Designing an antibody against a tetratricopeptide repeat protein

The target is a tetratricopeptide repeat protein from Pseudomonadota. The site is mostly helical and mixes acidic, basic and hydrophobic side chains.

Target sequence: MRQVLEKLLQDGKDDALLRFTLGSICLQEADLETALAHVERAIAFDPDYSAAWKLRGAILHKLARFEEAIQVWREGRAVAERKGDLQAAKEIGVFLKRLERQCIAANRND

Starting antibody Fv: VH: QVQLQQPGAEVVKPGASVRLSCKASGYTFTSYYMNWVKQRPGQGLEWIGNIDPGNGRINHNEKFKSKATLTADTSSSTAYMQLSSLTSDDSAVYYCARSGRGMSLFKYWGQGTTLTVSS VL: DVQMTQSPASLSVSVGETVTITCRASENIYNALAWYQQKQGKSPQLLVYAASYLAAGVPSRFSGSGSGTQYSLKINSLQSEDFGSYYCQHDFKFPYTFGSGTKLEIK

H: marks the binder's heavy chain and L: its light chain, while target residues have no prefix. Numbering is sequential along each chain. All structures and outcomes here are computed, and none is measured.

In the starting model, the heavy chain meets acidic E67 and E68 and the stretch from C103 to D110. The light chain lies against Q71, R74 and R77, and around I104. Each trial edits the baseline, the best design so far, and is compared with it.

Trial 1. Problem: What follows from H:G100L in CDR-H3 together with L:F92Y in CDR-L3? Solution: The pair is expected to enhance affinity greatly and joins the baseline. H:L100 packs against N107, which glycine only grazes. L:Y92 keeps phenylalanine's packing and backbone hydrogen bond with R74 but loses the bond to Q71. Nearby, H:S99 gains a hydrogen bond to E67. Leucine may fill spare room, though neither edit is tested alone.

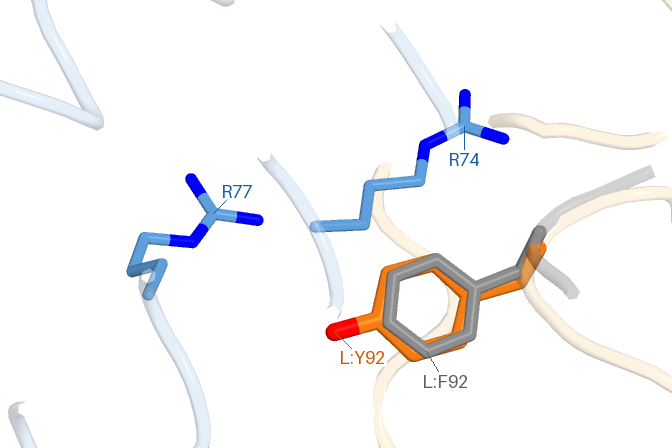
L:F92Y is shown with the old side chain gray, the new one orange, and target residues R74 and R77 blue. These views use one predicted model apiece and draw its polar contacts as dashes; the description keeps to bonds found in a majority of the models.

Trial 2. Problem: How does L:Y30E in CDR-L1 fare? Solution: This variant is expected to be a weaker binder, so the baseline stands. Tyrosine's packing against R77 gives way to a salt bridge, but the glutamate also sits near the target's E100. Repulsion there and the missing ring may outweigh the new attraction.

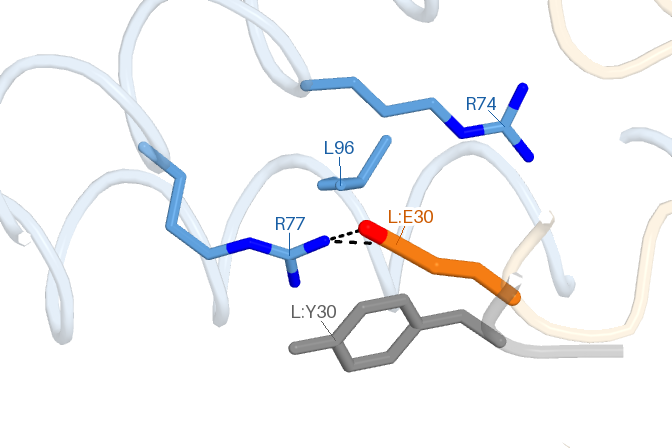
L:Y30E is shown with target residues R74, R77 and L96.

Trial 3. Problem: What does H:R101Q in CDR-H3 do? Solution: Predicted affinity is essentially unchanged, and the edit is not kept. Glutamine gives up arginine's contact with F66 but retains the backbone hydrogen bond to N107. This suggests that neither the charge nor the F66 contact contributes much.

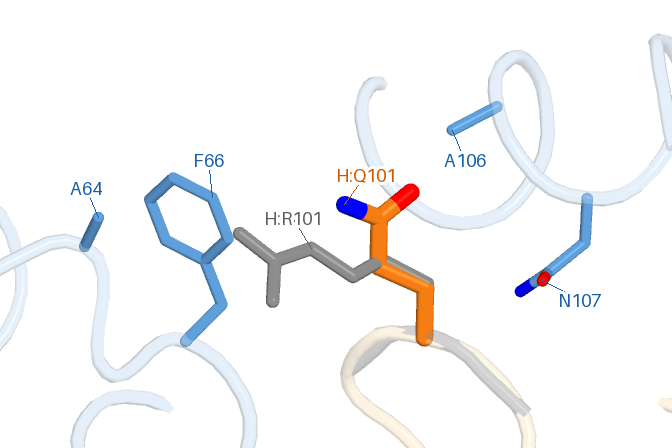
H:R101Q appears with target residues A64, F66, A106 and N107.

Trial 4. Problem: What happens when H:M103Y puts a ring into CDR-H3? Solution: The edit is expected to reduce affinity sharply and is dropped. Methionine nestles against C103 and I104, whereas tyrosine only skims them and their neighbours. L:Y49 also stops packing against N107, and L:A50 against I104, although L:D91 gains a salt bridge to R74. A flexible hydrophobic chain probably fits this patch better than a rigid ring.

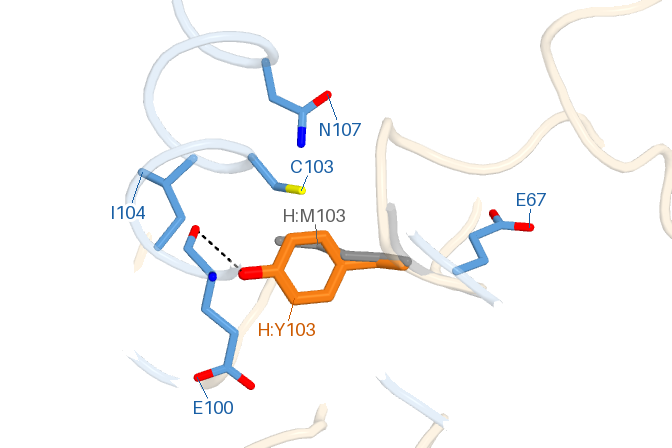
H:M103Y is shown among target residues E67, E100, C103, I104 and N107.

Trial 5. Problem: How do H:Y33V in CDR-H1 and L:D91E in CDR-L3 perform together? Solution: A much weaker binder is expected, and neither edit stays. In the baseline, H:Y33 rests against E67 and E68, while L:D91 makes backbone hydrogen bonds to Q71 and R74. The variant cannot be placed reliably on the target, so either the lost ring or the longer acid could be responsible.

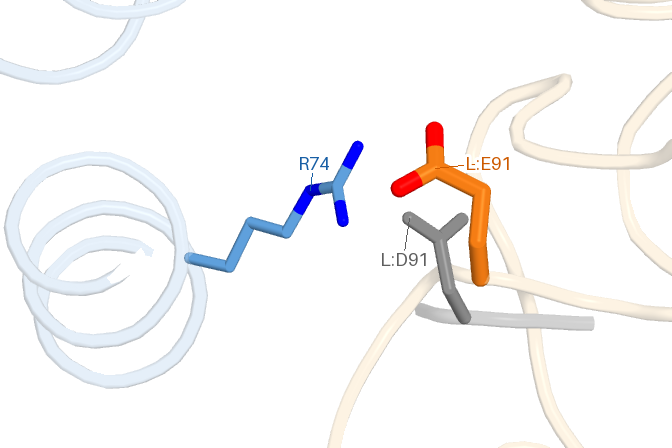
L:D91E is shown with target residue R74.

Trial 6. Problem: What is the effect of H:R98H in CDR-H3? Solution: It is expected to reduce affinity, so arginine stays. H:R98 brushes D110 in the baseline and forms a salt bridge with it in the starting model. Histidine makes no consistent target contact, and H:S99 loses its bond to E67. A long, positive side chain plausibly suits the acidic end of the target.

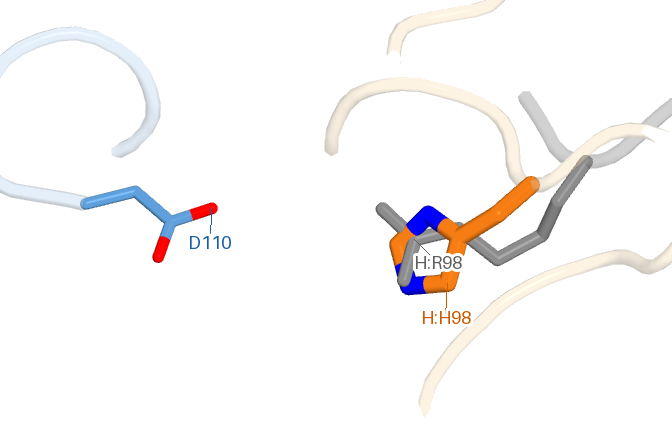
H:R98H appears with target residue D110.

Trial 7. Problem: What comes of pairing H:Y32R in CDR-H1 with L:Y30Q? Solution: The result is expected to be a stronger binder and becomes the baseline. H:R32 forms a salt bridge with D110, where tyrosine has no steady contact. L:Q30 replaces ring packing against R77 with a hydrogen bond, and L:Y49 bonds to the backbone of I104. Both new side chains complement their partners, and this comparison alone cannot divide the credit.

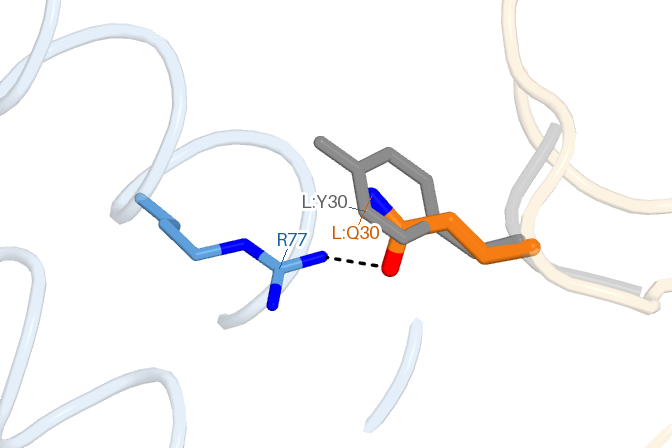
L:Y30Q is shown with target residue R77.

Trial 8. Problem: How does the design respond to H:S99R in CDR-H3? Solution: Predicted affinity falls steeply, and serine is retained. Arginine replaces serine's hydrogen bond to E67 with packing and a salt bridge. However, H:Y33 loses its hold on E67 and E68, and acidic L:D91 ends up near E67. The larger residue seems to disturb its neighbours more than the charge pairing can repay.

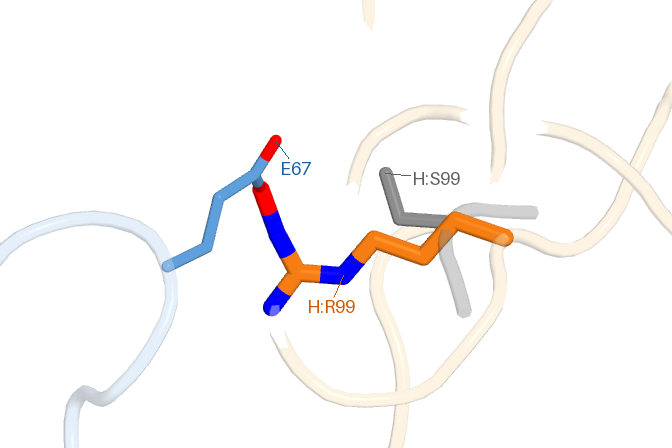
H:S99R is shown with target residue E67.

Trial 9. Problem: What if H:N55Y in CDR-H2 accompanies H:S99R? Solution: This design is expected to be a far weaker binder and is set aside. In the baseline, H:N55 lightly touches R65 and E68, and H:S99 bonds to E67. No dependable arrangement emerges for the variant. H:S99R could account for the decline by itself, leaving the tyrosine's effect unknown.

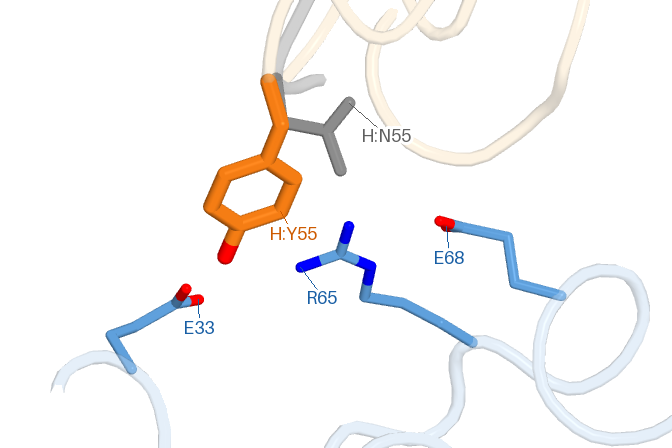
H:N55Y is laid onto the earlier design's pose, with target residues E33, R65 and E68.

Trial 10. Problem: What do L:Y53F in CDR-L2 and L:Y96V in CDR-L3 do? Solution: Together they are expected to reduce affinity greatly, so both tyrosines remain. L:Y53 lies against I104 and R108 in the baseline, while L:Y96 grazes E67 and Q71. The variant's placement is too uncertain for contacts to show whether the missing hydroxyl or the missing ring matters more.

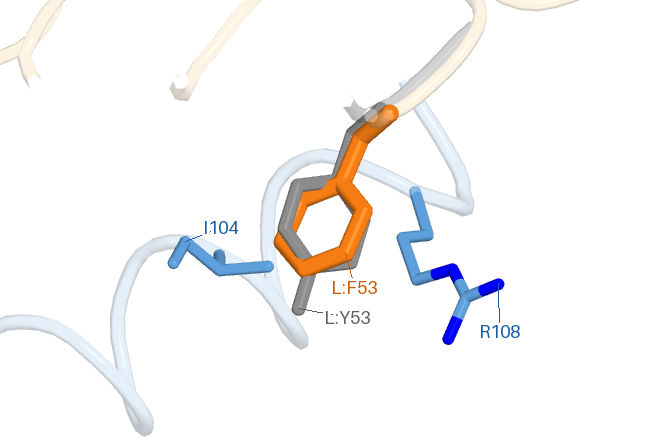
L:Y53F is overlaid on the earlier design's pose, with target residues I104 and R108.

Trial 11. Problem: How does CDR-H3 fare with H:L100G and H:G102I? Solution: A far weaker binder is predicted, and the baseline holds. The reversion removes the leucine that covers N107, while isoleucine adds bulk where glycine lies close to F66, E67, I70 and C103. Lost packing and crowding are both plausible, but there is no trustworthy model of the new complex.

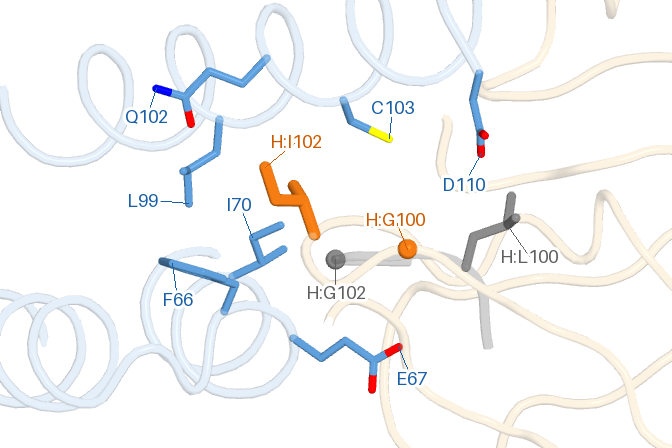
H:G102I and H:L100G appear with target residues F66, E67, I70, L99, Q102, C103 and D110.

Trial 12. Problem: What about H:G102N alone? Solution: It is expected to reduce affinity severely and is discarded. Glycine's light contact with F66, E67, I70 and C103 gives way to a complex that cannot be modelled with confidence. This position may lack room for a side chain, or need a backbone shape that favors glycine.

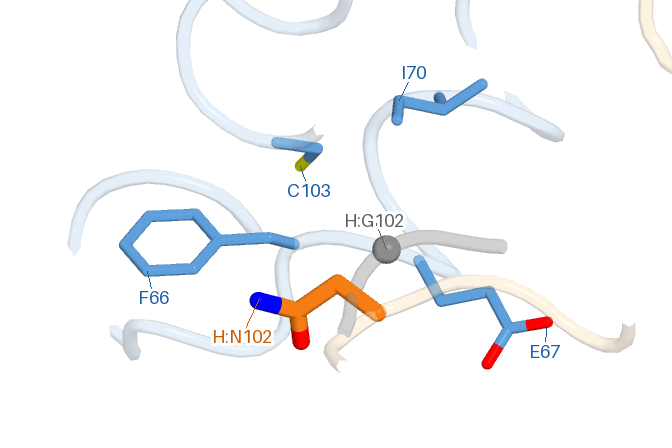
H:G102N is shown with target residues F66, E67, I70 and C103.

Trial 13. Problem: What results from H:R101S combined with the CDR-L3 edit L:K93T? Solution: The variant is expected to be a weaker binder and is not carried forward. Serine keeps the backbone bond to N107 but loses F66, and threonine, like lysine, merely brushes Q71. Since H:R101Q loses F66 without a clear cost, the contacts do not explain this result.

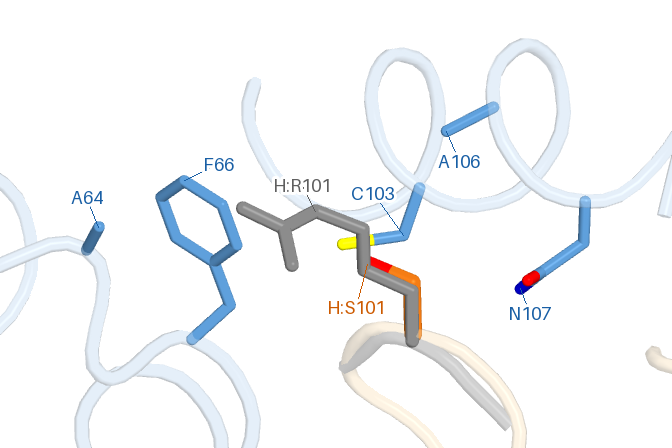
H:R101S appears with target residues A64, F66, C103, A106 and N107.

Trial 14. Problem: How does L:Q30E affect the present baseline? Solution: It is expected to enhance affinity and is adopted. Glutamine's hydrogen bond to R77 becomes salt bridging to R77 and K97. In trial 2, the same glutamate lacks the K97 bridge and lies near E100, so its value may depend on which charges it faces. The two designs differ only by H:Y32R, which therefore helps when L:E30 is present, perhaps by shifting how the binder sits.

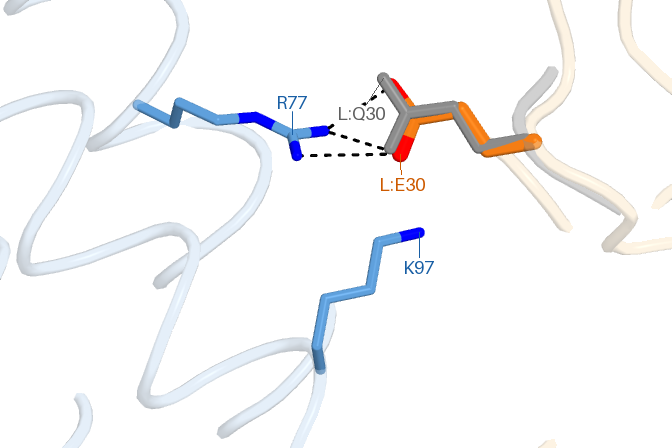
L:Q30E is shown with target residues R77 and K97.

Trial 15. Problem: What happens with H:Y33H and H:S99L together? Solution: They are expected to reduce affinity, and neither is kept. Histidine preserves tyrosine's packing with E68 but not E67, and leucine rests against E67 without serine's hydrogen bond. The salt bridge from H:R57 to E68 and the bond from H:K107 to the D110 backbone also disappear. Depriving these acidic residues of polar partners is a likely cost.

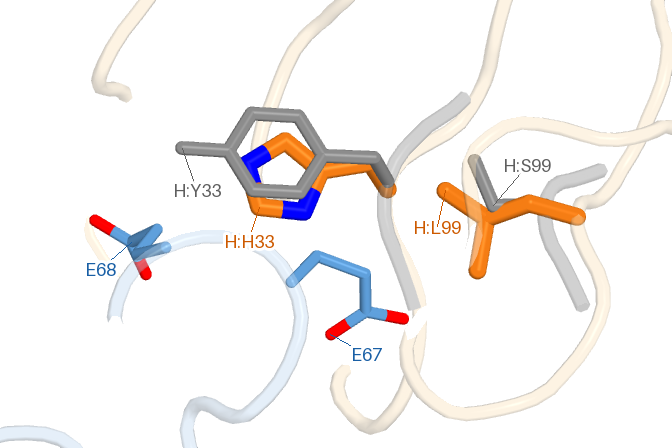
H:Y33H and H:S99L are shown with target residues E67 and E68.

Trial 16. Problem: How does the framework edit L:Y49W fare alongside L:D91S? Solution: The design is expected to be a much weaker binder, leaving the baseline in place. Tryptophan packs against I104, N107 and R108 but lacks tyrosine's hydrogen bonds to the target backbone. L:S91 only grazes R74, without aspartate's backbone bonds to Q71 and R74. Lost hydrogen bonding at either position could contribute.

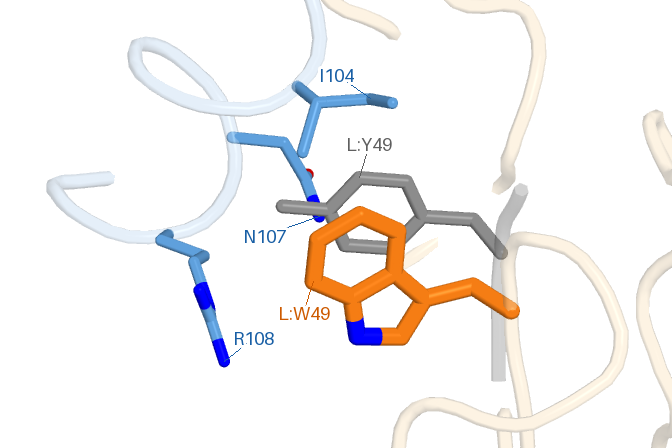
L:Y49W appears with target residues I104, N107 and R108.

Trial 17. Problem: What is the outcome of H:R101Y with H:G102L? Solution: A large loss of affinity is expected, and both edits are dropped. Tyrosine keeps the backbone bond to N107 and packs against A106 instead of F66. Leucine presses against F66 and C103, which glycine only skims, while H:Y33 loses its packing with E68 and H:R57 its salt bridge to E40. As with the other replacements of H:G102, added bulk may unsettle the fit.

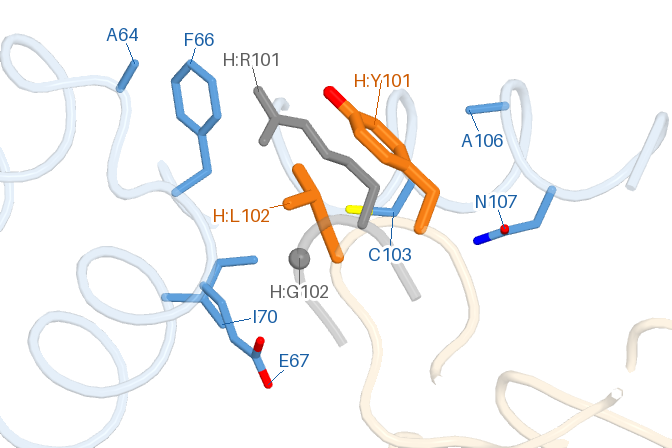
H:R101Y and H:G102L are shown with target residues including F66, C103, A106 and N107.

Trial 18. Problem: What do H:L100V and L:Y96K bring? Solution: They are expected to reduce affinity greatly and are not adopted. Valine still packs against N107, and lysine grazes Q71 as tyrosine does. L:D91, however, loses its backbone bond to Q71 and lies near the like charge of E67. These modest changes do not fully explain the drop, though both trials that remove L:Y96 fare badly, hinting at a supporting role for its ring.

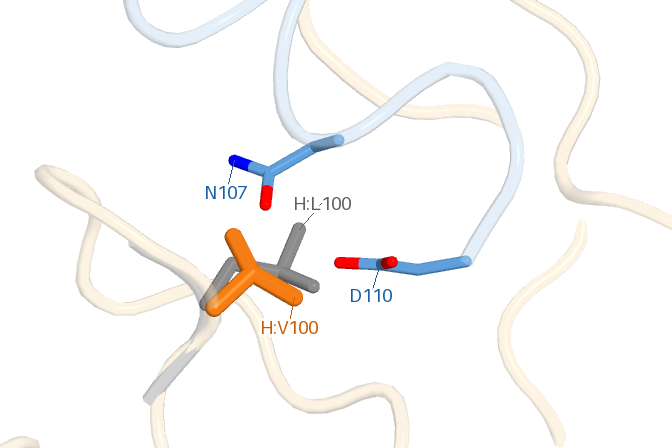
H:L100V is shown with target residues N107 and D110.

The best design is the baseline from trial 14, carrying H:Y32R, H:G100L, L:Y30E and L:F92Y relative to the start. It is expected to be a far stronger binder than the starting antibody, and its interface is modelled with confidence.

Final sequence: VH: QVQLQQPGAEVVKPGASVRLSCKASGYTFTSRYMNWVKQRPGQGLEWIGNIDPGNGRINHNEKFKSKATLTADTSSSTAYMQLSSLTSDDSAVYYCARSLRGMSLFKYWGQGTTLTVSS VL: DVQMTQSPASLSVSVGETVTITCRASENIENALAWYQQKQGKSPQLLVYAASYLAAGVPSRFSGSGSGTQYSLKINSLQSEDFGSYYCQHDYKFPYTFGSGTKLEIK

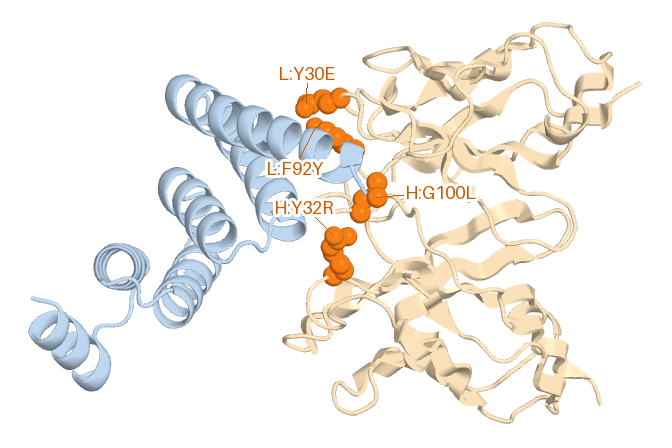
The final complex is shown with the target pale blue, the binder pale orange, and side chains that differ from the start as orange spheres.

Against this target, the predictions favor complementary charges at the edges of the site. These are glutamate at L:30, provided it reaches K97 as well as R77, and arginines at H:32 and H:98 toward D110. In the final model, it is H:R98 that holds the D110 salt bridge.

Around C103, I104 and N107, the favored designs have leucine at H:100, flexible methionine at H:103, and tyrosine at L:49, which both packs and bonds to the target backbone. At E67 and E68, they combine the ring of H:Y33 with small hydrogen bond donors, H:S99 and H:S104, and positive H:R57. L:D91 and L:Y92 hold the Q71 and R74 region largely through backbone bonds.

The predictions argue most clearly against replacing H:G102, placing arginine at H:99 or placing tyrosine at H:103. They also favor keeping H:Y33, L:Y49, L:Y53, L:D91 and L:Y96, though that evidence comes only from paired edits. A new salt bridge or extra packing appears worthwhile only when the surrounding contacts survive.